User: How can a small protein grip a surface that mixes greasy side chains, exposed backbone and charges of both signs? The target is a PilZ domain-containing protein from Pseudidiomarina, and the binder has 90 residues.

Target sequence: MATKRLNIDTEEQLRRAYMPFIKQGALFVATDDPYKLGDELTLVVRLPEDTEDTLVKGTVVWLSPATASTSDLRGIGVQFRDDKSHLRNRIETKLGNFGESASPTATM

Starting binder: EKPAKSLTVGNITISVFLFRDKDDGDLILKIRIKDDDGNEYENKFEIDPKYDEGYIAILIPVKEDGKPRVRKIEIKADPDDDDKNKVEIV

A model of the two together, with the target as the first chain:
Amino acid sequence: MATKRLNIDTEEQLRRAYMPFIKQGALFVATDDPYKLGDELTLVVRLPEDTEDTLVKGTVVWLSPATASTSDLRGIGVQFRDDKSHLRNRIETKLGNFGESASPTATM
Amino acid sequence: EKPAKSLTVGNITISVFLFRDKDDGDLILKIRIKDDDGNEYENKFEIDPKYDEGYIAILIPVKEDGKPRVRKIEIKADPDDDDKNKVEIV
Repeated sequence: MATKRLNIDTEEQLRRAYMPFIKQGALFVATDDPYKLGDELTLVVRLPEDTEDTLVKGTVVWLSPATASTSDLRGIGVQFRDDKSHLRNRIETKLGNFGESASPTATM
Repeated sequence: EKPAKSLTVGNITISVFLFRDKDDGDLILKIRIKDDDGNEYENKFEIDPKYDEGYIAILIPVKEDGKPRVRKIEIKADPDDDDKNKVEIV
């Protein structure tokens, strides 16, 4: 099973990467590496202001079109599977600490 | 099956399908992008129950007439009738 590191330095970067509407939650991972829908991988995630990594298994459920114009729009959406470290809840806590936000938006 | 909304712009056609699985009631979103060269990109996933009656907006990077653009898919599902789902491509 492949491993992918995702370092998220700011709350705004986290808000843009988090895909709350995908069942069980998901993260967008900017990458030019080749993936296919259904690929399984382990994410090693460092959240803003955290000093430790969090691991979560995931499944690729989203592939950006090859025509995406900027590097932060090219990548994959990785649905959380077996979230033993409760990464989804920790993300929502960090994003909710600033108050209520508009409807969620995902990048393809 | 028939998309809830389709838009042809420049070199691409975007088709959005939004429907509930008859067996488990999960809301499913499928997005297909087809270009002039016959390339086809299709993504399909289940919507989390926490959001399946809410407003969802998805940004899609595309290239229209050689220019980079971002289109937005806006959806709001009807709890009981797939034919009443609201889908727009902006």

Model: It has to cover the nonpolar groups while giving buried polar ones a partner. The structures and outcomes here all come from a prediction model, with no binding measured. Each design is compared with the incumbent, the best so far.

User: What do E46Q and I47Q do to the starting binder?

Model: The design is predicted to bind worse. Gln46 keeps the backbone hydrogen bond to target Lys23, and position 47 only grazes the target either way. Binder Ile58 loses contact with target Phe21. A polar side chain at 47 may unsettle the binder's loop, but neither change is isolated.

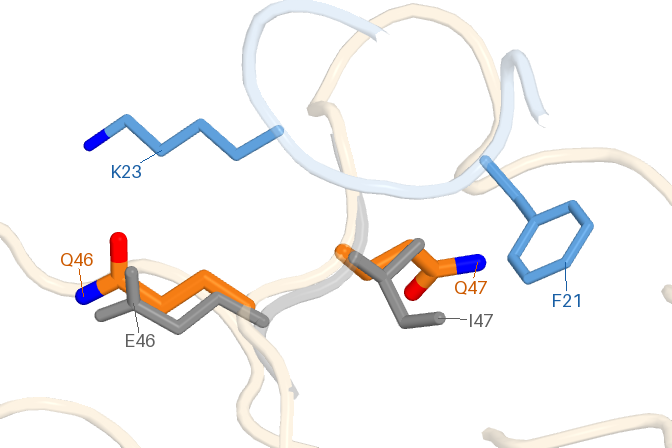
E46Q and I47Q beside target Phe21 and Lys23, with old side chains gray, new ones orange and target residues blue. In every panel, a dashed line is a polar contact in that particular model; some don't hold up in repeat predictions, and the text doesn't count them.

User: How about Y41I with K50R?

Model: Computed binding goes up, making this the incumbent. Tyr41 rested on target Pro65, whereas Ile41, a branched residue suited to strands, lies against target Leu63. Arg50, like the lysine, forms a salt bridge with target Glu92 while sitting near the positive Arg88. Either change could be responsible.

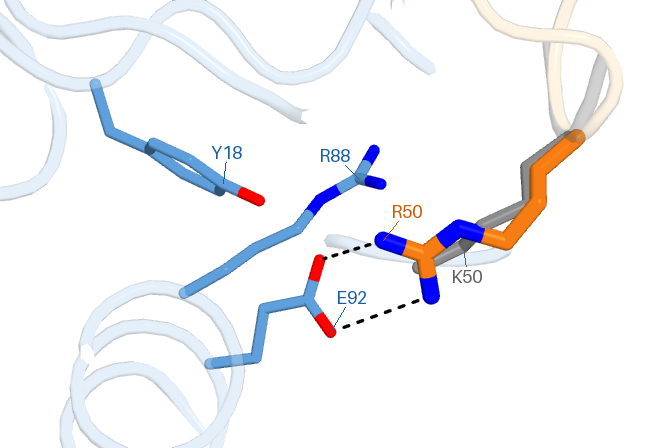
K50R near target Tyr18, Arg88 and Glu92.

User: And I41L, E46R, D48G and L59Y together?

Model: They are predicted to impair binding severely. The binder's Asp48 touches target Phe21 and Lys23, hydrogen-bonds to the Gln24 backbone and pairs with Arg88; glycine keeps only a backbone bond to Phe21. Tyr59 also loses a backbone bond to target Met108, while positions 41 and 46 hold their contacts. The losses at 48 and 59 are the likeliest causes.

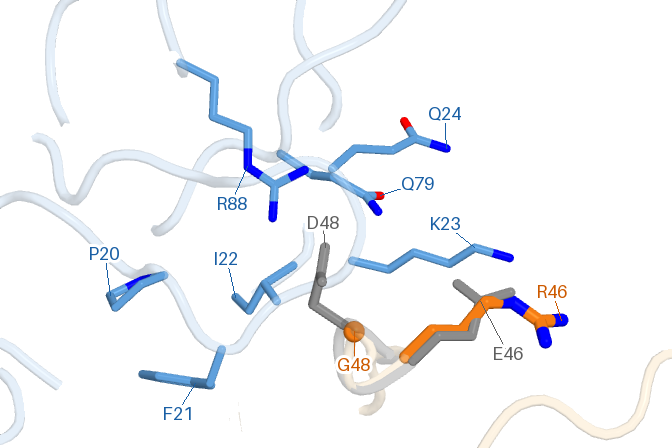
D48G and E46R with target Phe21, Lys23, Gln24 and Arg88.

User: What does I12L do?

Model: Predicted binding is about the same. Ile12 has no steady target contact and leucine merely brushes target Thr67, so the incumbent stands.

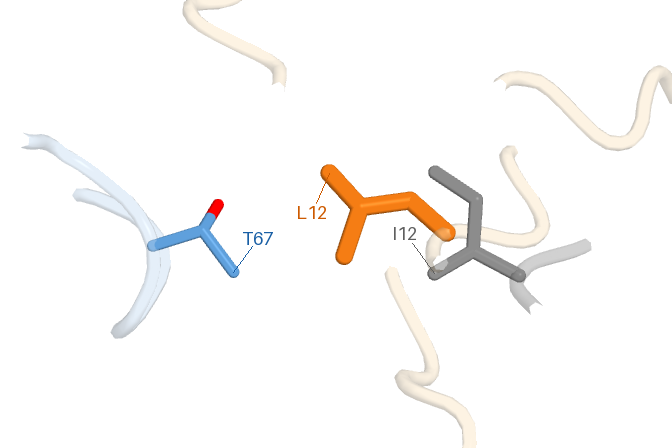
I12L beside target Thr67.

User: And I41V?

Model: Computed binding hardly moves. The shorter valine only just reaches target Leu63, which suggests that close contact there is dispensable.

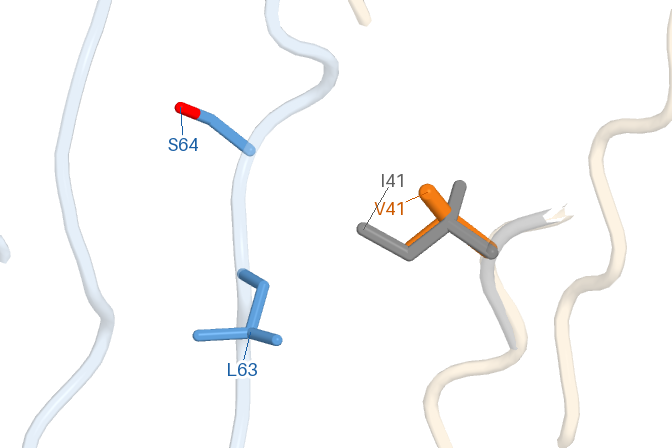
I41V near target Leu63 and Ser64.

User: What about I31L, Y51R, I58V and L59E?

Model: This is expected to be a weaker binder. Leu31 still meets target Trp62, but Arg51 loses the tyrosine's contacts with target Pro20 and Pro104, and Val58 no longer reaches target Phe21. Glu59 gains a salt bridge to target Arg16, which may not repay the lost nonpolar contact.

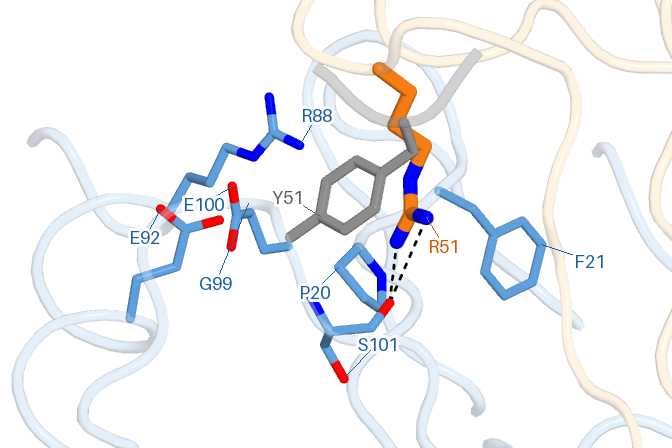
Y51R near target Pro20, Phe21, Arg88 and Glu92.

User: How does I58M fare?

Model: It is predicted to bind about as well. Methionine keeps target Phe21 and Met108 and trades Ala106 for Trp62, so a flexible hydrophobic chain seems an adequate substitute.

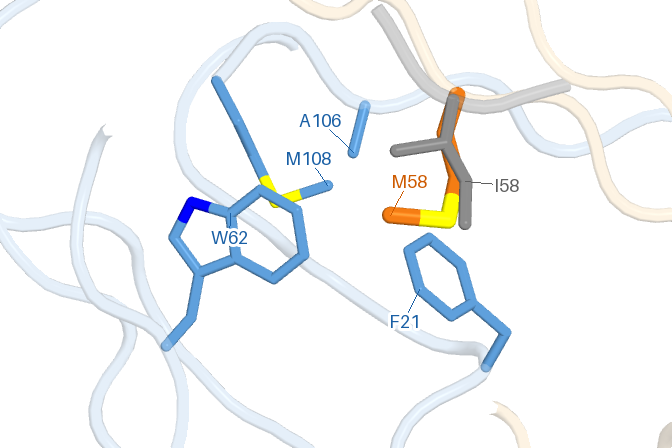
I58M among target Phe21, Trp62, Ala106 and Met108.

User: And N43D with Y51N?

Model: Computed binding falls sharply, and the model cannot place the binder reliably. In the incumbent, Asn43 lies against target Trp62 and hydrogen-bonds to the Leu63 backbone, while Tyr51 covers target Pro20 and Phe21. Aspartate lacks the amide's hydrogen donor and asparagine lacks the ring, so either change might do the harm.

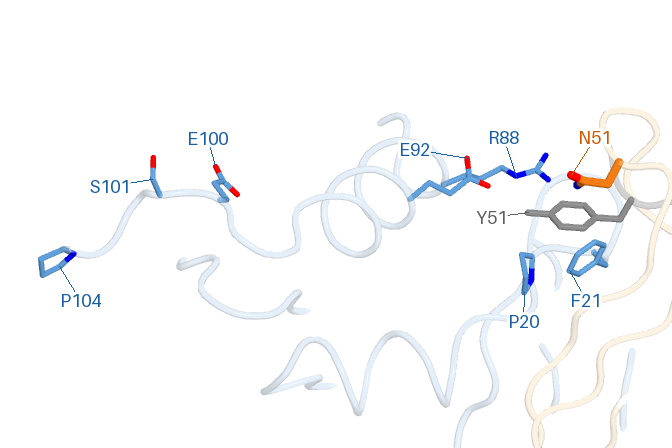
Y51N near target Pro20, Phe21 and Pro104.

User: What about E46Q with Y55N?

Model: Predicted binding is essentially unchanged. Gln46 retains the backbone bond to target Lys23, and position 55 only skims target Pro104 before and after. Since E46Q is tolerated here, I47Q becomes the stronger suspect in the first design.

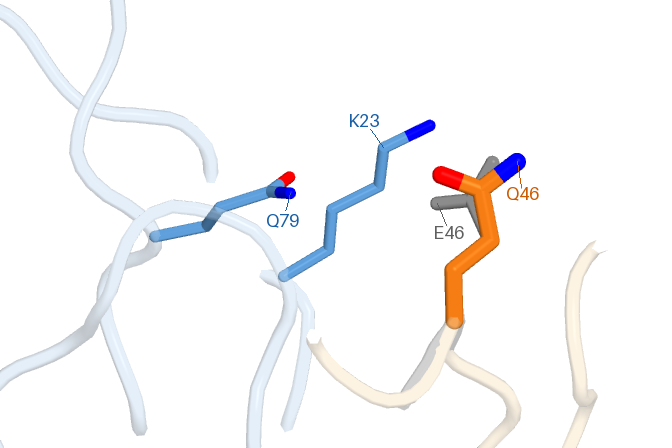
E46Q beside target Lys23 and Gln79.

User: And Y51F with P61V?

Model: The design is expected to be about as strong a binder. Phe51 still covers target Pro20 and Phe21, suggesting that the tyrosine hydroxyl is unnecessary. Val61 keeps target Leu73 and Met108 but lets go of Ala68. Binder residues 57 and 59 lose backbone bonds to the target's tail, with no evident net cost.

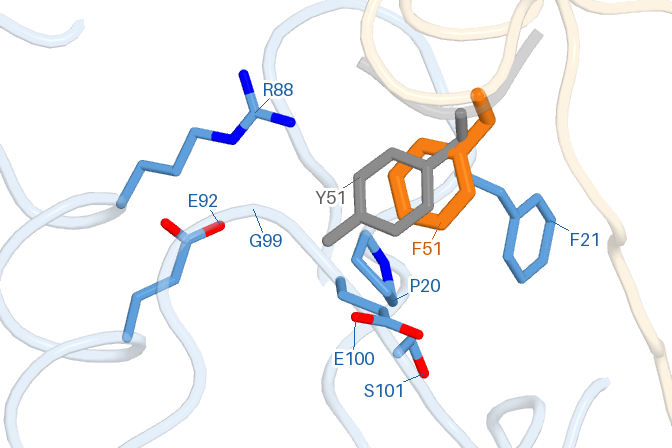
Y51F near target Pro20 and Phe21.

User: What happens with F45G and I60V?

Model: The design is predicted to bind far worse, with no dependable placement on the target. The binder's Phe45 nestles among target Phe21, Ile22, Val61, Trp62 and Met108, and Ile60 touches Trp62. Removing the ring probably hollows out this hydrophobic cluster and weakens the binder's strand, though the shorter Val60 may contribute.

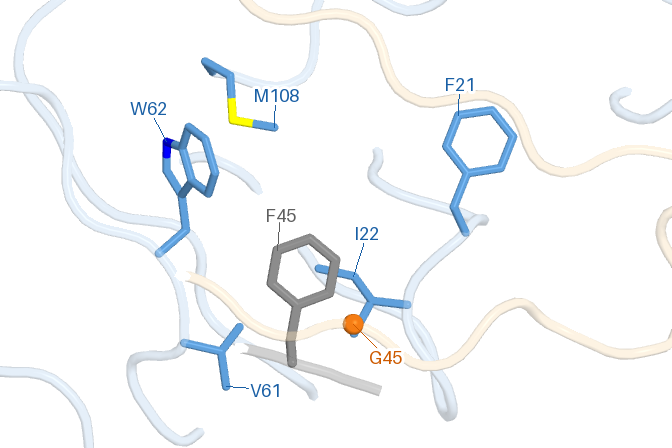
F45G among target Phe21, Ile22, Val61, Trp62 and Met108.

User: How about E42L?

Model: Computed binding stays about level. Both side chains make only glancing contact with target Leu37, so the added hydrophobic surface finds little to cover.

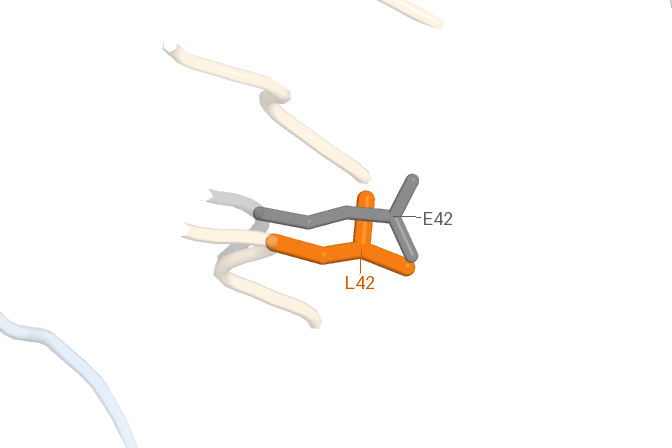
E42L, with no target residue close enough to be drawn.

User: And D26Y with N43L?

Model: The pair is predicted to impair binding. Tyr26 still touches target Lys23 but forfeits the salt bridge, although binder Glu46 picks one up. Leu43 meets target Leu37 and Trp62 but cannot hydrogen-bond to the Leu63 backbone. Nonpolar contact seems a poor replacement for at least one of these polar links.

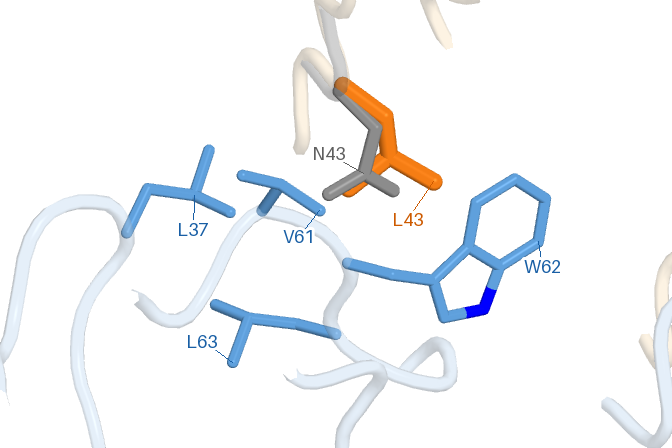
N43L near target Leu37, Val61, Trp62 and Leu63.

User: What does A57P do?

Model: It is predicted to improve binding and becomes the incumbent. Proline gives up alanine's backbone bond to target Ala106 and lightly touches target Phe21. Elsewhere, binder Asn39 reaches target Ala66, Leu59 meets target Met108, and Pro61 gains a backbone bond to target Thr67, while some other contacts lapse. Proline may stiffen the strand in a useful shape, but the contacts alone do not explain the gain.

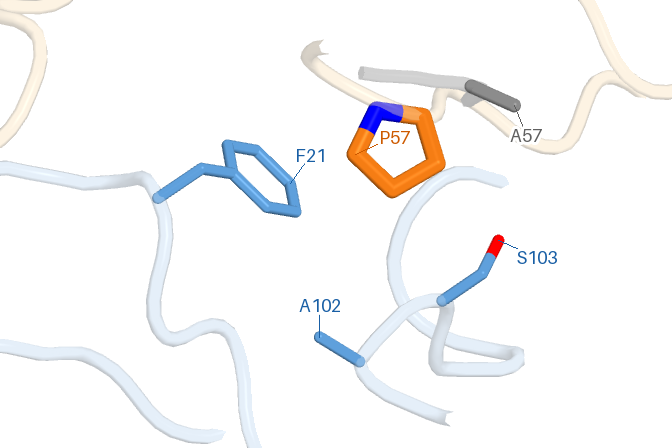
A57P near target Phe21, Ala102 and Ser103.

User: And E46R, P68D, D83K and V87A?

Model: This design is predicted to bind better and takes over as incumbent. Asp68 hydrogen-bonds to target Ser69, which the proline only grazed. Arg46 keeps the same contacts with target Lys23, and positions 83 and 87 have no steady target contact. The new bond is a plausible cause, but no change is tested alone.

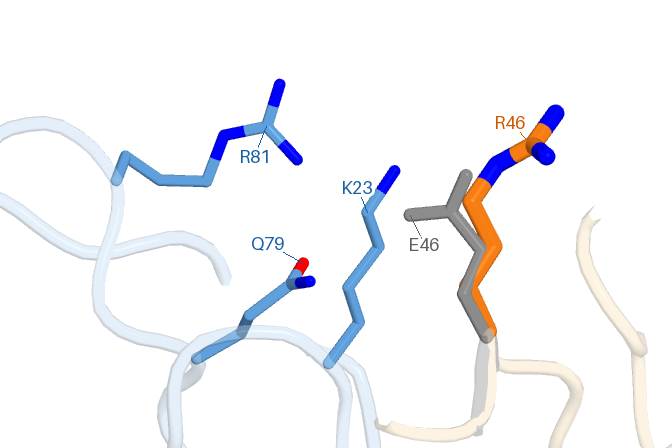
E46R near target Lys23, Gln79 and Arg81.

User: What about K44E?

Model: Computed binding is much the same. Either side chain scarcely reaches target Val61, so the reversed charge appears to have no partner.

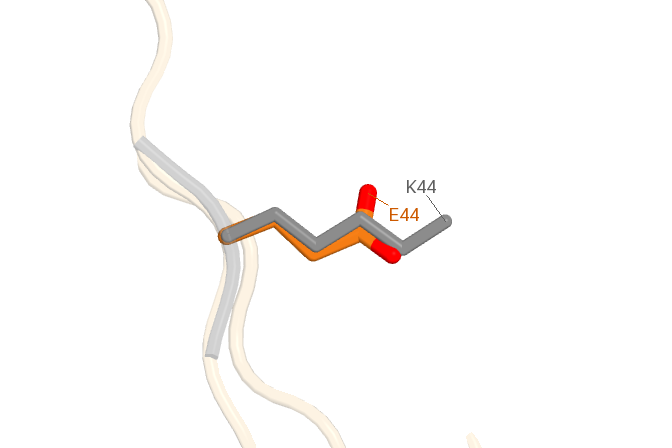
K44E, with no target residue close enough to be drawn.

User: And D24T?

Model: It makes no real difference to predicted binding. Neither residue steadily contacts the target from this binder loop, and the incumbent stays.

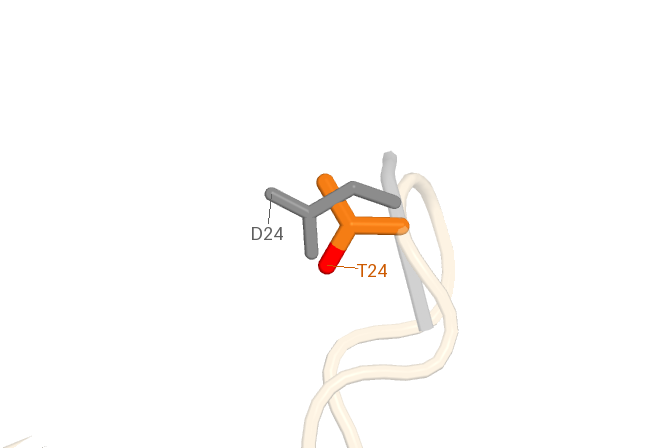
D24T, with no target residue close enough to be drawn.

User: How do I12Y, I41M, D48Y and L59W fare?

Model: They are expected to make a much weaker binder. Tyr12 gains a hydrogen bond to target Thr67, Met41 adds target Ser64, and Trp59 leans on target Met108, but binder Pro61 loses its hold on Thr67. Tyr48 hydrogen-bonds to target Arg88, yet loses the salt bridge and the bond to the Gln24 backbone. A small acid may fit there best, though both designs lacking Asp48 also alter 41 and put an aromatic at 59.

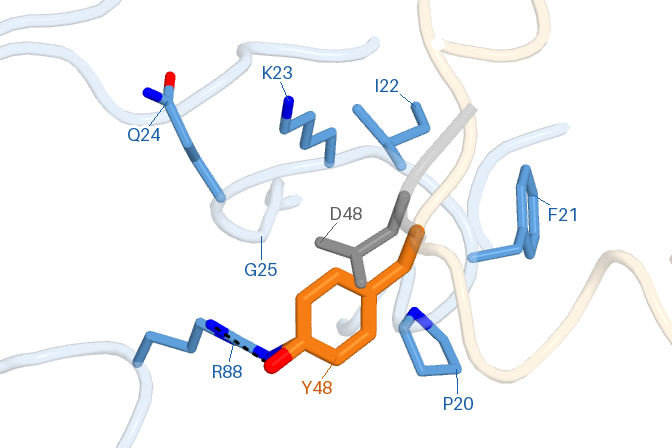
D48Y with target Phe21, Lys23, Gln24 and Arg88.

User: And I41R, N43S, K44R and P61Q?

Model: Computed binding drops steeply, and no trustworthy complex emerges. In the incumbent, Ile41 meets target Leu63 and Pro65, Asn43 bonds to the Leu63 backbone, and Pro61 sits against target Pro65, Thr67 and Ala68, while Lys44 is peripheral. Polar chains on those largely nonpolar spots, or a serine too short for the bond, could account for the drop.

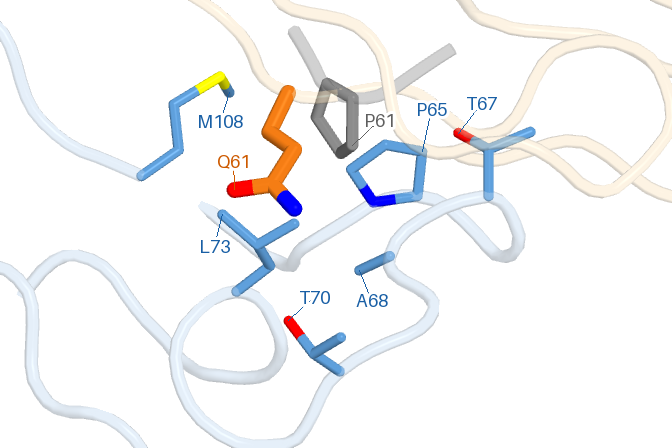
P61Q laid onto the earlier design's pose, near target Pro65, Thr67, Ala68 and Leu73.

User: Which design is best overall?

Model: The one carrying Y41I, K50R, A57P, E46R, P68D, D83K and V87A. It is predicted to bind far better than the start, and its interface is modelled with confidence.

Final binder: EKPAKSLTVGNITISVFLFRDKDDGDLILKIRIKDDDGNEIENKFRIDPRYDEGYIPILIPVKEDGKDRVRKIEIKADPDDDKKNKAEIV

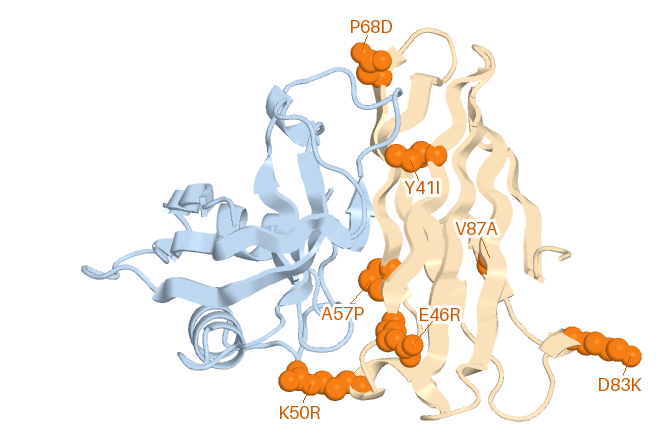
The final complex, with the target pale blue, the binder pale orange and side chains that differ from the start as orange spheres.

User: So what does this target want from a binder?

Model: The predictions favor hydrophobic cover over target Phe21 and Trp62: phenylalanine at binder position 45, an aromatic ring at 51, and isoleucine or methionine at 58, supported by Ile31 and Ile56. Isoleucine or valine suits 41, and proline or valine suits 61. Proline at 57 is the only improvement traced to a single change.

Around that core they favor well-matched polar groups: Asn43 for the target's Leu63 backbone, Asp48 for its Gln24 backbone and Arg88, Asp26 for its Lys23, a positive residue at 50 for its Glu92, and perhaps Asp68 for its Ser69. Position 46 binds through its backbone and accepts varied side chains, while 24, 42 and 44 tolerate the changes tried.

The predictions argue against removing the rings at 45 and 51, replacing Asn43 or Asp48, and putting bulky aromatics at 59, although each of those warnings comes from designs with several changes.